# Designing a minibinder against a histidine triad nucleotide-binding protein

This site on a bacterial histidine triad nucleotide-binding protein poses a problem of mixed chemistry. Hydrophobic side chains lie among charges of both signs and loops rich in hydrogen-bonding groups. A binder has to cover the oily surface while compensating any polar group that it takes out of water.

The target sequence is: MADCLFCRMIDKELNASVVYEDKYVFAINDINPQAPVHVLIMPKQHISSLDDATEQNLELLGHIQLRAREIARQLGLEGHFRLTTNCGEKAGQRVFHLHYHLLGGDLLDVGVGQGVK

The starting binder, a helical protein of 67 residues, is: MSSRSARANEYFRMILRARKRIEEGGMSSREIRELMRELERLIREEDDSEVRMLLQYALQYLREHHR

In silico complex, binder last:
Amino acid sequence: MADCLFCRMIDKELNASVVYEDKYVFAINDINPQAPVHVLIMPKQHISSLDDATEQNLELLGHIQLRAREIARQLGLEGHFRLTTNCGEKAGQRVFHLHYHLLGGDLLDVGVGQGVK
Amino acid sequence: MSSRSARANEYFRMILRARKRIEEGGMSSREIRELMRELERLIREEDDSEVRMLLQYALQYLREHHR
């Protein structure tokens, strides 16, 4: 649980380019961006994937979605962003700490499926 | 575990090992440069964007500790 890349960044043990942070949510620029804007948004609580979330995480999941909207506005993507999460290896998840990709700054019809592999 | 997941695990462990060695004073500047060069090669060859992200974080860590 605490031994994952994102947990180490949340605990400030590894550096990251932080875009937004509050008590429950951590958001960083992806160091390997796949779009002009590529932000990773995640709960500070270690939840391995969306499949591992429970009803107790209802408010957290909603909070993440609303923070994504606010981050998009701050980055000039109001009304023009994609928010995705990959659940499981076959959907392209390689770091097993629930995270969402906020993508924008390009035509969103281009690169459909870019988080899948 | 897929090969991509296996590589992701390997590269995360690489970050942890490099961090431990550097904190203990056990990597020379030459060793750091050699590992950085190998990471740059692996990044160019890696086809999975999230595995490539892990390699990029490894490289960033080494750059921060390279004199």

Everything said here about structures and binding comes from computational prediction, not from measurement. Each design mutates the reference, meaning the best binder so far, which at first is the starting sequence. Mutated positions always belong to the binder.

Design 1 changes F to H at position 12, in helix 1, and D to Q at loop position 48. F12 rests on target D3, C4 and L5, while D48 forms a salt bridge with target R94. On assessment, this binder is predicted to fall far short of the reference. No reliable binding pose emerges. Losing hydrophobic surface or losing the charge pair could be responsible.

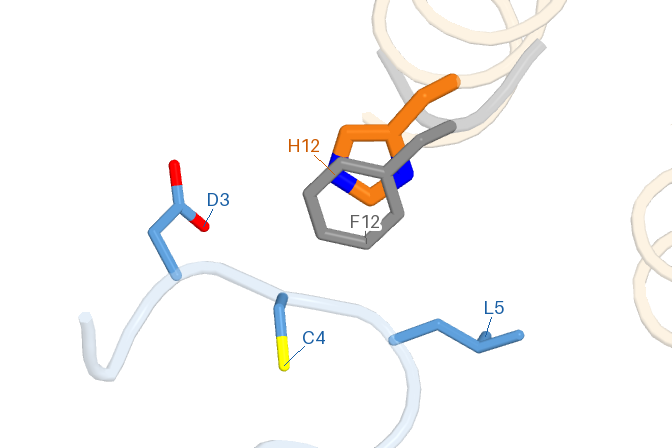
F to H at position 12 is overlaid on the reference pose near target D3, C4 and L5, with the old side chain gray, the new one orange and target residues blue. The close-ups each come from a single predicted structure, whose polar contacts are dashed; the description keeps to bonds found in a majority of the models.

Design 2 changes E to I at position 50 and Y to R at position 57, both in helix 3. E50 hydrogen-bonds to target H99 and the backbone of target R94 and V95; Y57 lies against target L5, M9 and I31. Predicted binding deteriorates sharply, and the binder's placement becomes uncertain. Isoleucine cannot make those hydrogen bonds and arginine brings charge to an oily patch, so both may contribute.

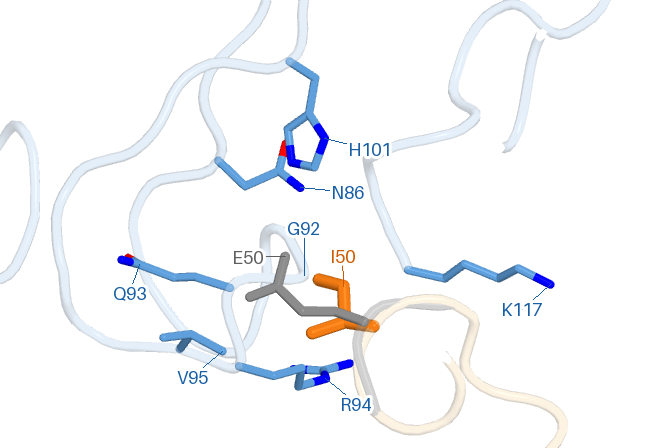
E to I at position 50 is overlaid on the reference pose near target Q93, R94 and V95.

Design 3 changes S to L at position 5 and R to H at position 19, both in helix 1. S5 hydrogen-bonds to target E89, and R19 makes a salt bridge with target E13. As I read the prediction, the pair is a loss for binding. The leucine touches E89 without a hydrogen bond, and the histidine only grazes target E13 and L14. Binder L16 gains target R8, while binder I15 leaves L14. The missing polar interactions are plausible causes.

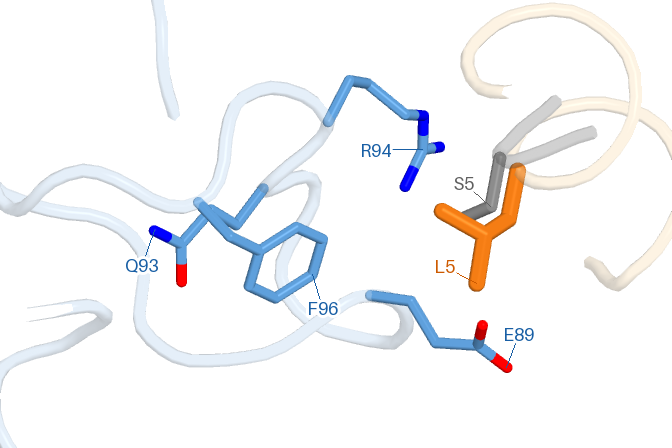
S to L at position 5 appears with target E89, Q93, R94 and F96.

Design 4 changes R to W at position 4, in helix 1, where arginine lies against target R94 despite their like charges. Evaluated for its effect on binding, the mutation is predicted to be unfavorable. W4 touches target E89 and R94, but binder S5 loses its hydrogen bond to E89 and binder I15 loses target L14. The bulky ring may disturb how the helix sits.

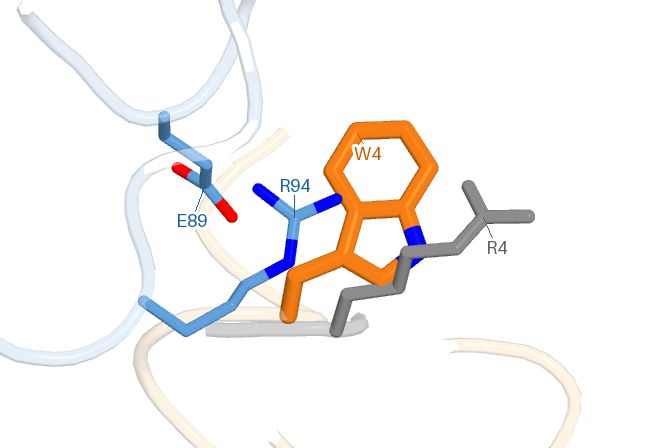
R to W at position 4 appears with target E89 and R94.

Design 5 changes S to R at position 2, a loop residue with a backbone hydrogen bond to target E89. In the computed assessment, the binder underperforms the reference. R2 finds no lasting partner, although binder A8 now touches target R94. The lost bond may explain the cost, and a positive charge near a glutamate evidently does not guarantee a salt bridge.

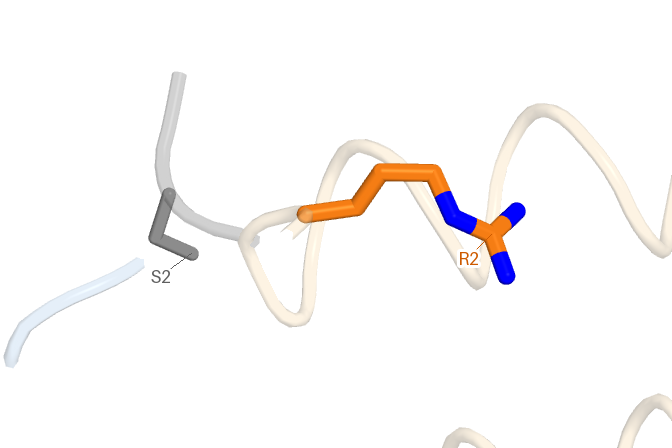
S to R at position 2 is shown with the old binder overlaid on the new pose and no target residue close enough to draw.

Design 6 changes Y to W at position 57, which covers target L5, M9 and I31. Modelled binding deteriorates. W57 keeps those partners and binder L16 reaches target D3, but binder Q60 loses its hydrogen bond to the backbone of target N15. The larger ring perhaps nudges the next helical turn out of place.

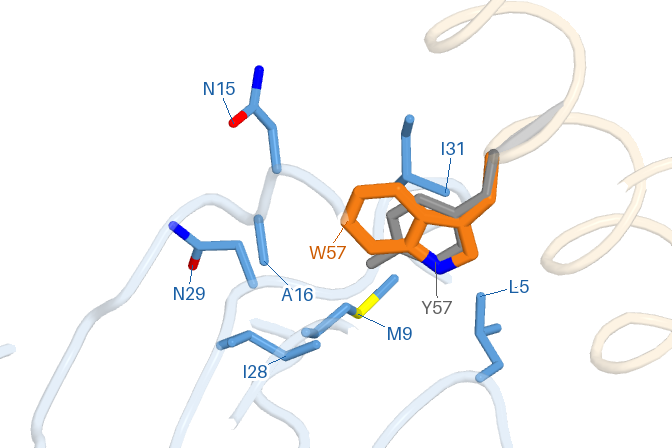
Y to W at position 57 appears with target L5, M9, N15 and I31.

Design 7 changes S to I at position 5 and M to K at position 53, in helix 3. S5 hydrogen-bonds to target E89, and M53 sits against target F6 and D30. I see a large predicted loss for binding. The complex has no dependable arrangement. Isoleucine removes a hydroxyl, and lysine may be costly to bury beside F6, even with an aspartate nearby.

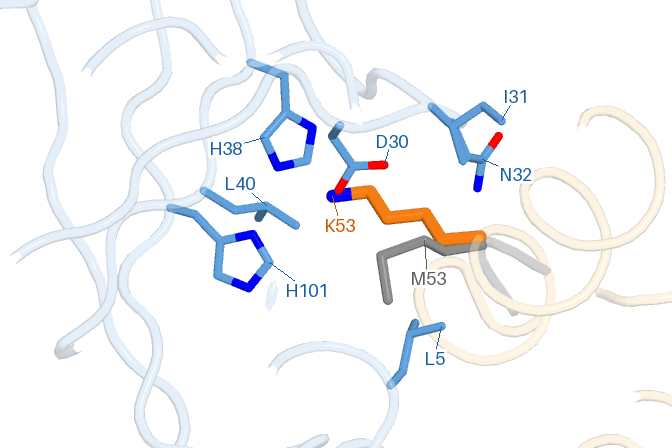
M to K at position 53 is overlaid on the reference pose near target L5, D30, I31 and L40.

Design 8 changes L to E at position 54, in helix 3, where leucine meets target L5 and V95. The computed verdict on binding is strongly unfavorable. The binder cannot be placed with confidence, probably because a carboxylate between hydrophobic side chains gives up water and receives nothing in return.

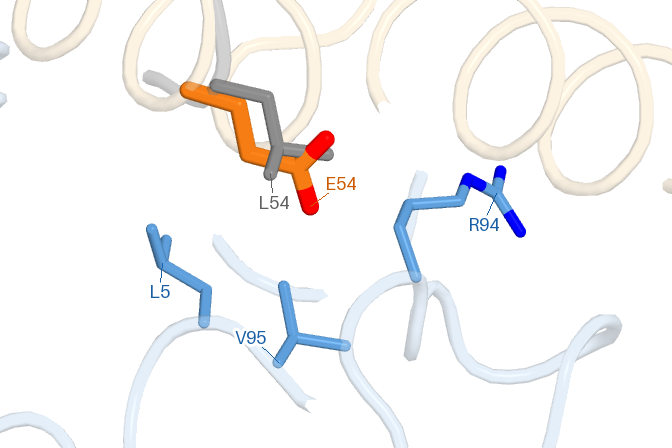
L to E at position 54 is overlaid on the reference pose near target L5, R94 and V95.

Design 9 changes R to Y at position 19 and Y to F at position 57. R19 pairs with target E13, and Y57 covers target L5, M9 and I31. This binder is expected to underperform the reference. F57 keeps the same partners, while Y19 trades the salt bridge for contact with target L14, which binder I15 loses. That casts suspicion on position 19, though the missing hydroxyl at 57 could also matter.

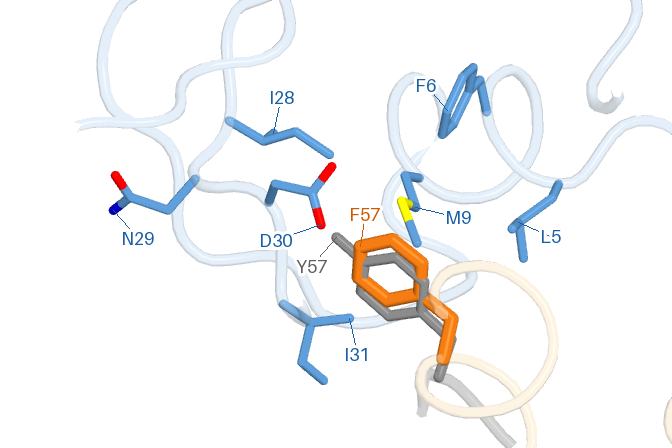
Y to F at position 57 appears with target L5, F6, M9 and I31.

Design 10 changes Y to S at position 57, replacing the ring that meets target L5, M9 and I31. Predicted binding deteriorates greatly, leaving no trustworthy pose. Serine is probably too small and polar to cover this patch.

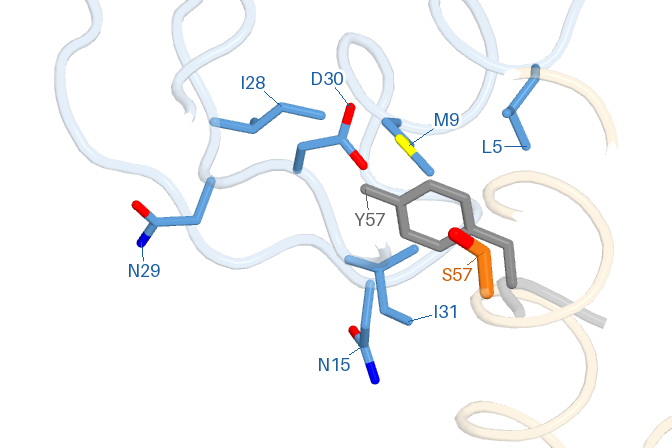
Y to S at position 57 is overlaid on the reference pose near target L5, M9 and I31.

Design 11 changes R to K at position 4 and F to Y at position 12. R4 touches target R94, and F12 touches target D3, C4 and L5. To my eye, the prediction is a major loss for binding. There are no reliable contacts to explain why such conservative mutations cost so much. Burial of the new hydroxyl is one possibility, but the lysine cannot be excluded.

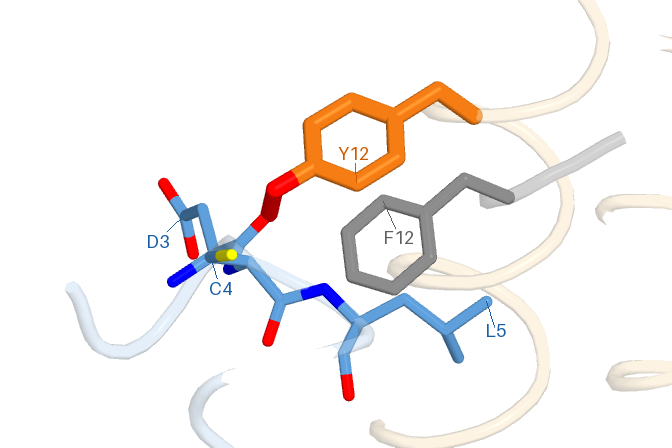
F to Y at position 12 appears with target D3, C4 and L5.

Design 12 changes R to V at position 52 and L to H at position 54, both in helix 3. R52 leans on target N32, and L54 on target L5 and V95. The predicted effect on binding is very unfavorable, with no clear docking geometry. A polar histidine may suit this oily spot poorly, as glutamate seems to, although shortening residue 52 could contribute.

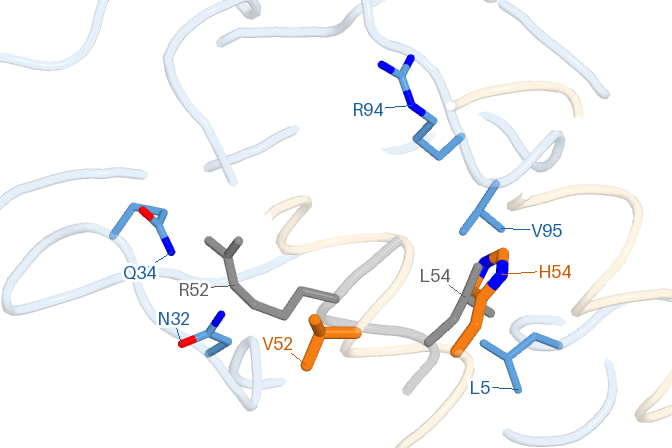
L to H at position 54 and R to V at position 52 appear with target L5, N32, Q34 and V95.

Design 13 changes R to K at position 4, beside target R94, and Y to I at position 57, over target L5, M9 and I31. The modelled binder badly underperforms the reference, and its position is unresolved. Isoleucine may lack the ring's reach, but the lysine, shared with design 11, is also a suspect.

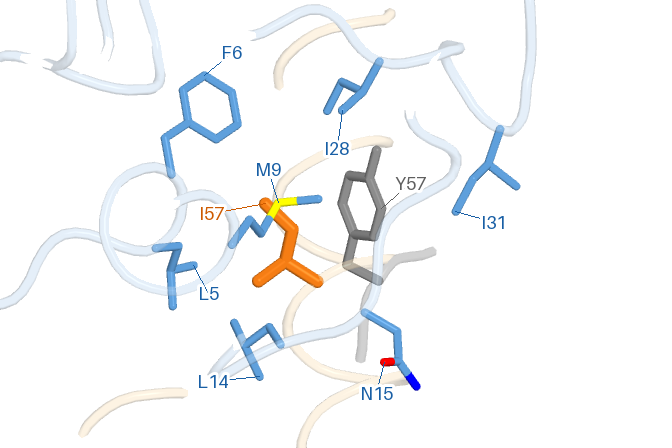
Y to I at position 57 appears with target L5, M9, L14 and I31.

Design 14 changes E to H at position 64, late in helix 3, where glutamate hydrogen-bonds to target N15. Computed binding deteriorates. H64 only brushes N15, and binder Q60 loses its bond to that residue's backbone. The glutamate likely helps hold this end of the helix against the target.

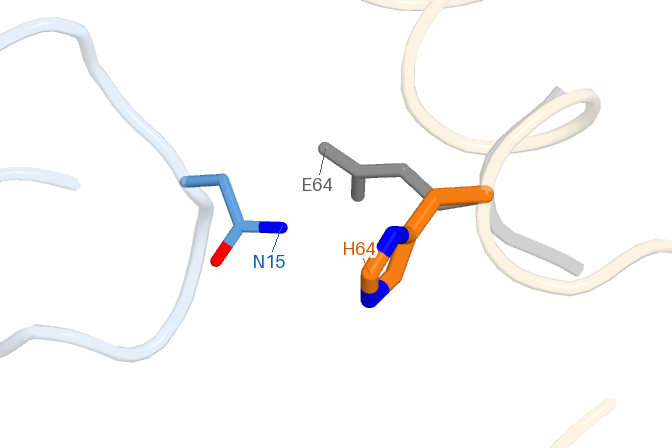
E to H at position 64 appears with target N15.

Design 15 changes Y to V at position 57 and E to H at position 64. Y57 covers target L5, M9 and I31, and E64 bonds to target N15. I read this as a heavy predicted loss for binding, and no convincing pose remains. Since the histidine alone costs less, the small valine probably adds damage by uncovering the patch.

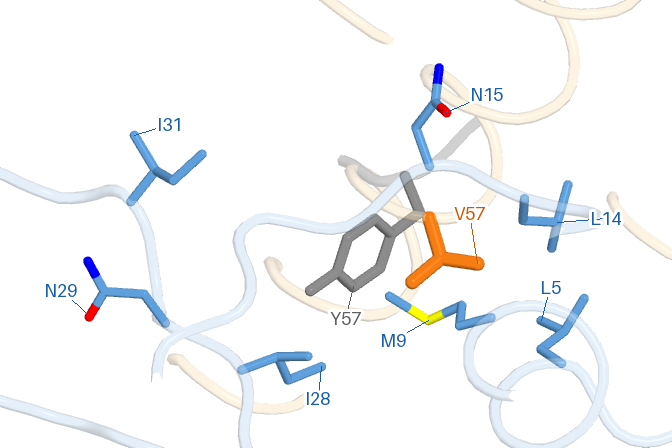
Y to V at position 57 appears with target L5, M9, N15 and I31.

Design 16 changes E to K at position 23, in helix 1, and Q to K at position 56, in helix 3. E23 has no consistent target partner, and Q56 touches target I31. Evaluated for binding, the pair is predicted to be strongly favorable. K56 keeps I31 and adds packing and a hydrogen bond with target N32, a plausible use of its long chain and polar tip. K23 makes no stable contact but could act through overall charge, so the credit cannot be assigned. Both mutations carry forward into the new reference.

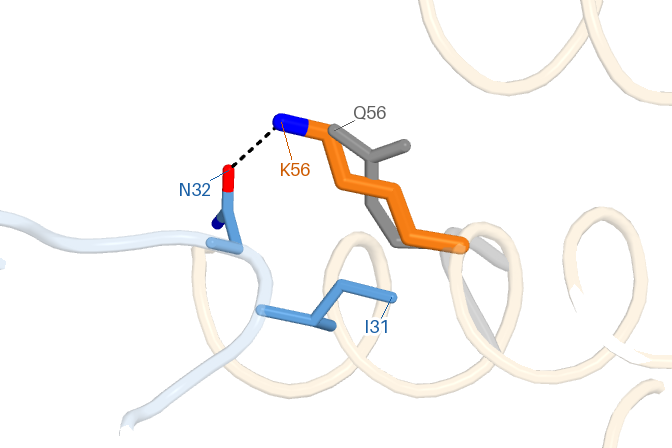
Q to K at position 56 appears with target I31 and N32.

Design 17 changes L to I at position 54, where leucine contacts target L5 and V95. On assessment, the binder is predicted to outperform the reference. I54 retains only V95, while binder L16 gains contact with target R8 and binder R19 sits near that same positive residue. These contacts do not clearly explain the gain; a differently branched, still hydrophobic side chain may let the helices settle better. The mutation joins both lysines in the reference.

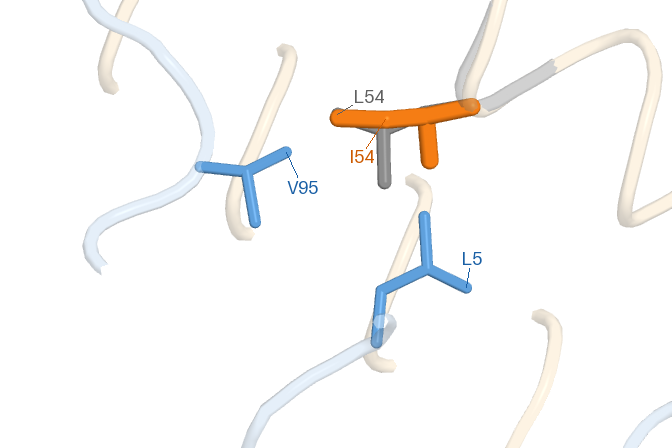
L to I at position 54 appears with target L5 and V95.

Design 18 changes L to W at position 16, in helix 1, and M to W at position 53. L16 touches target R8, and M53 touches target F6 and D30. Expected binding deteriorates severely, with no credible pose, so the reference stands. Either rigid ring may be too large for the space available.

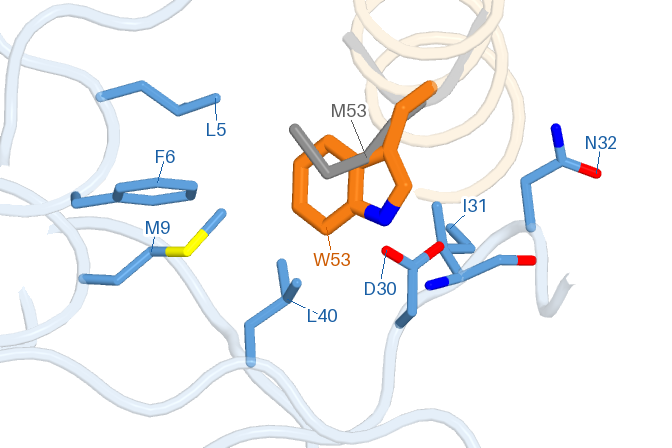
M to W at position 53 appears with target F6, D30, I31 and L40.

The best binder overall is design 17, which combines E to K at position 23, L to I at position 54 and Q to K at position 56. It is predicted to bind far better than the start, and its interface is modelled with confidence.

Its sequence is: MSSRSARANEYFRMILRARKRIKEGGMSSREIRELMRELERLIREEDDSEVRMILKYALQYLREHHR

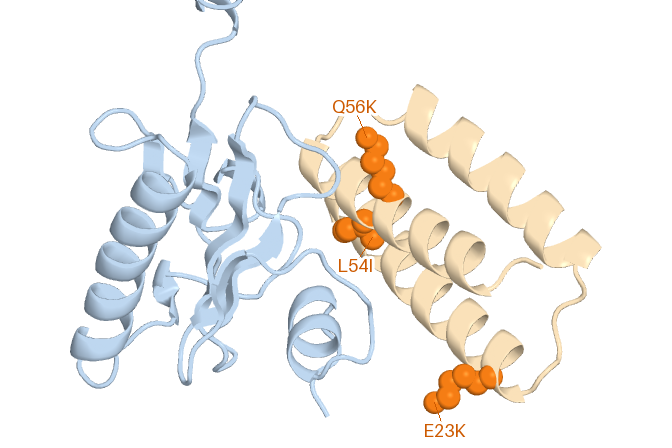
The final complex shows the target in pale blue and the binder in pale orange, with side chains that differ from the start as orange spheres.

For this target, the predictions favor a closely fitted hydrophobic center with polar anchors around it. At the center, binder position 57 does best with tyrosine over target L5, M9 and I31, and position 54 with a branched hydrophobic residue, preferably isoleucine, against target V95. Binder F12 and M53 appear worth keeping, although they are altered only alongside other mutations.

Around that center, the favored binder pairs D48 with target R94 and R19 with target E13. Hydrogen bonds link binder S2 and S5 to target E89, binder E50 to target H99 and the nearby loop backbone, and binder Q60 and E64 to target N15. Lysine at 56, reaching target N32, is favored together with lysine at 23. The predictions argue against charged or small polar residues in the center, against tryptophan at the positions tried, and against giving up an existing hydrogen bond or salt bridge for more bulk.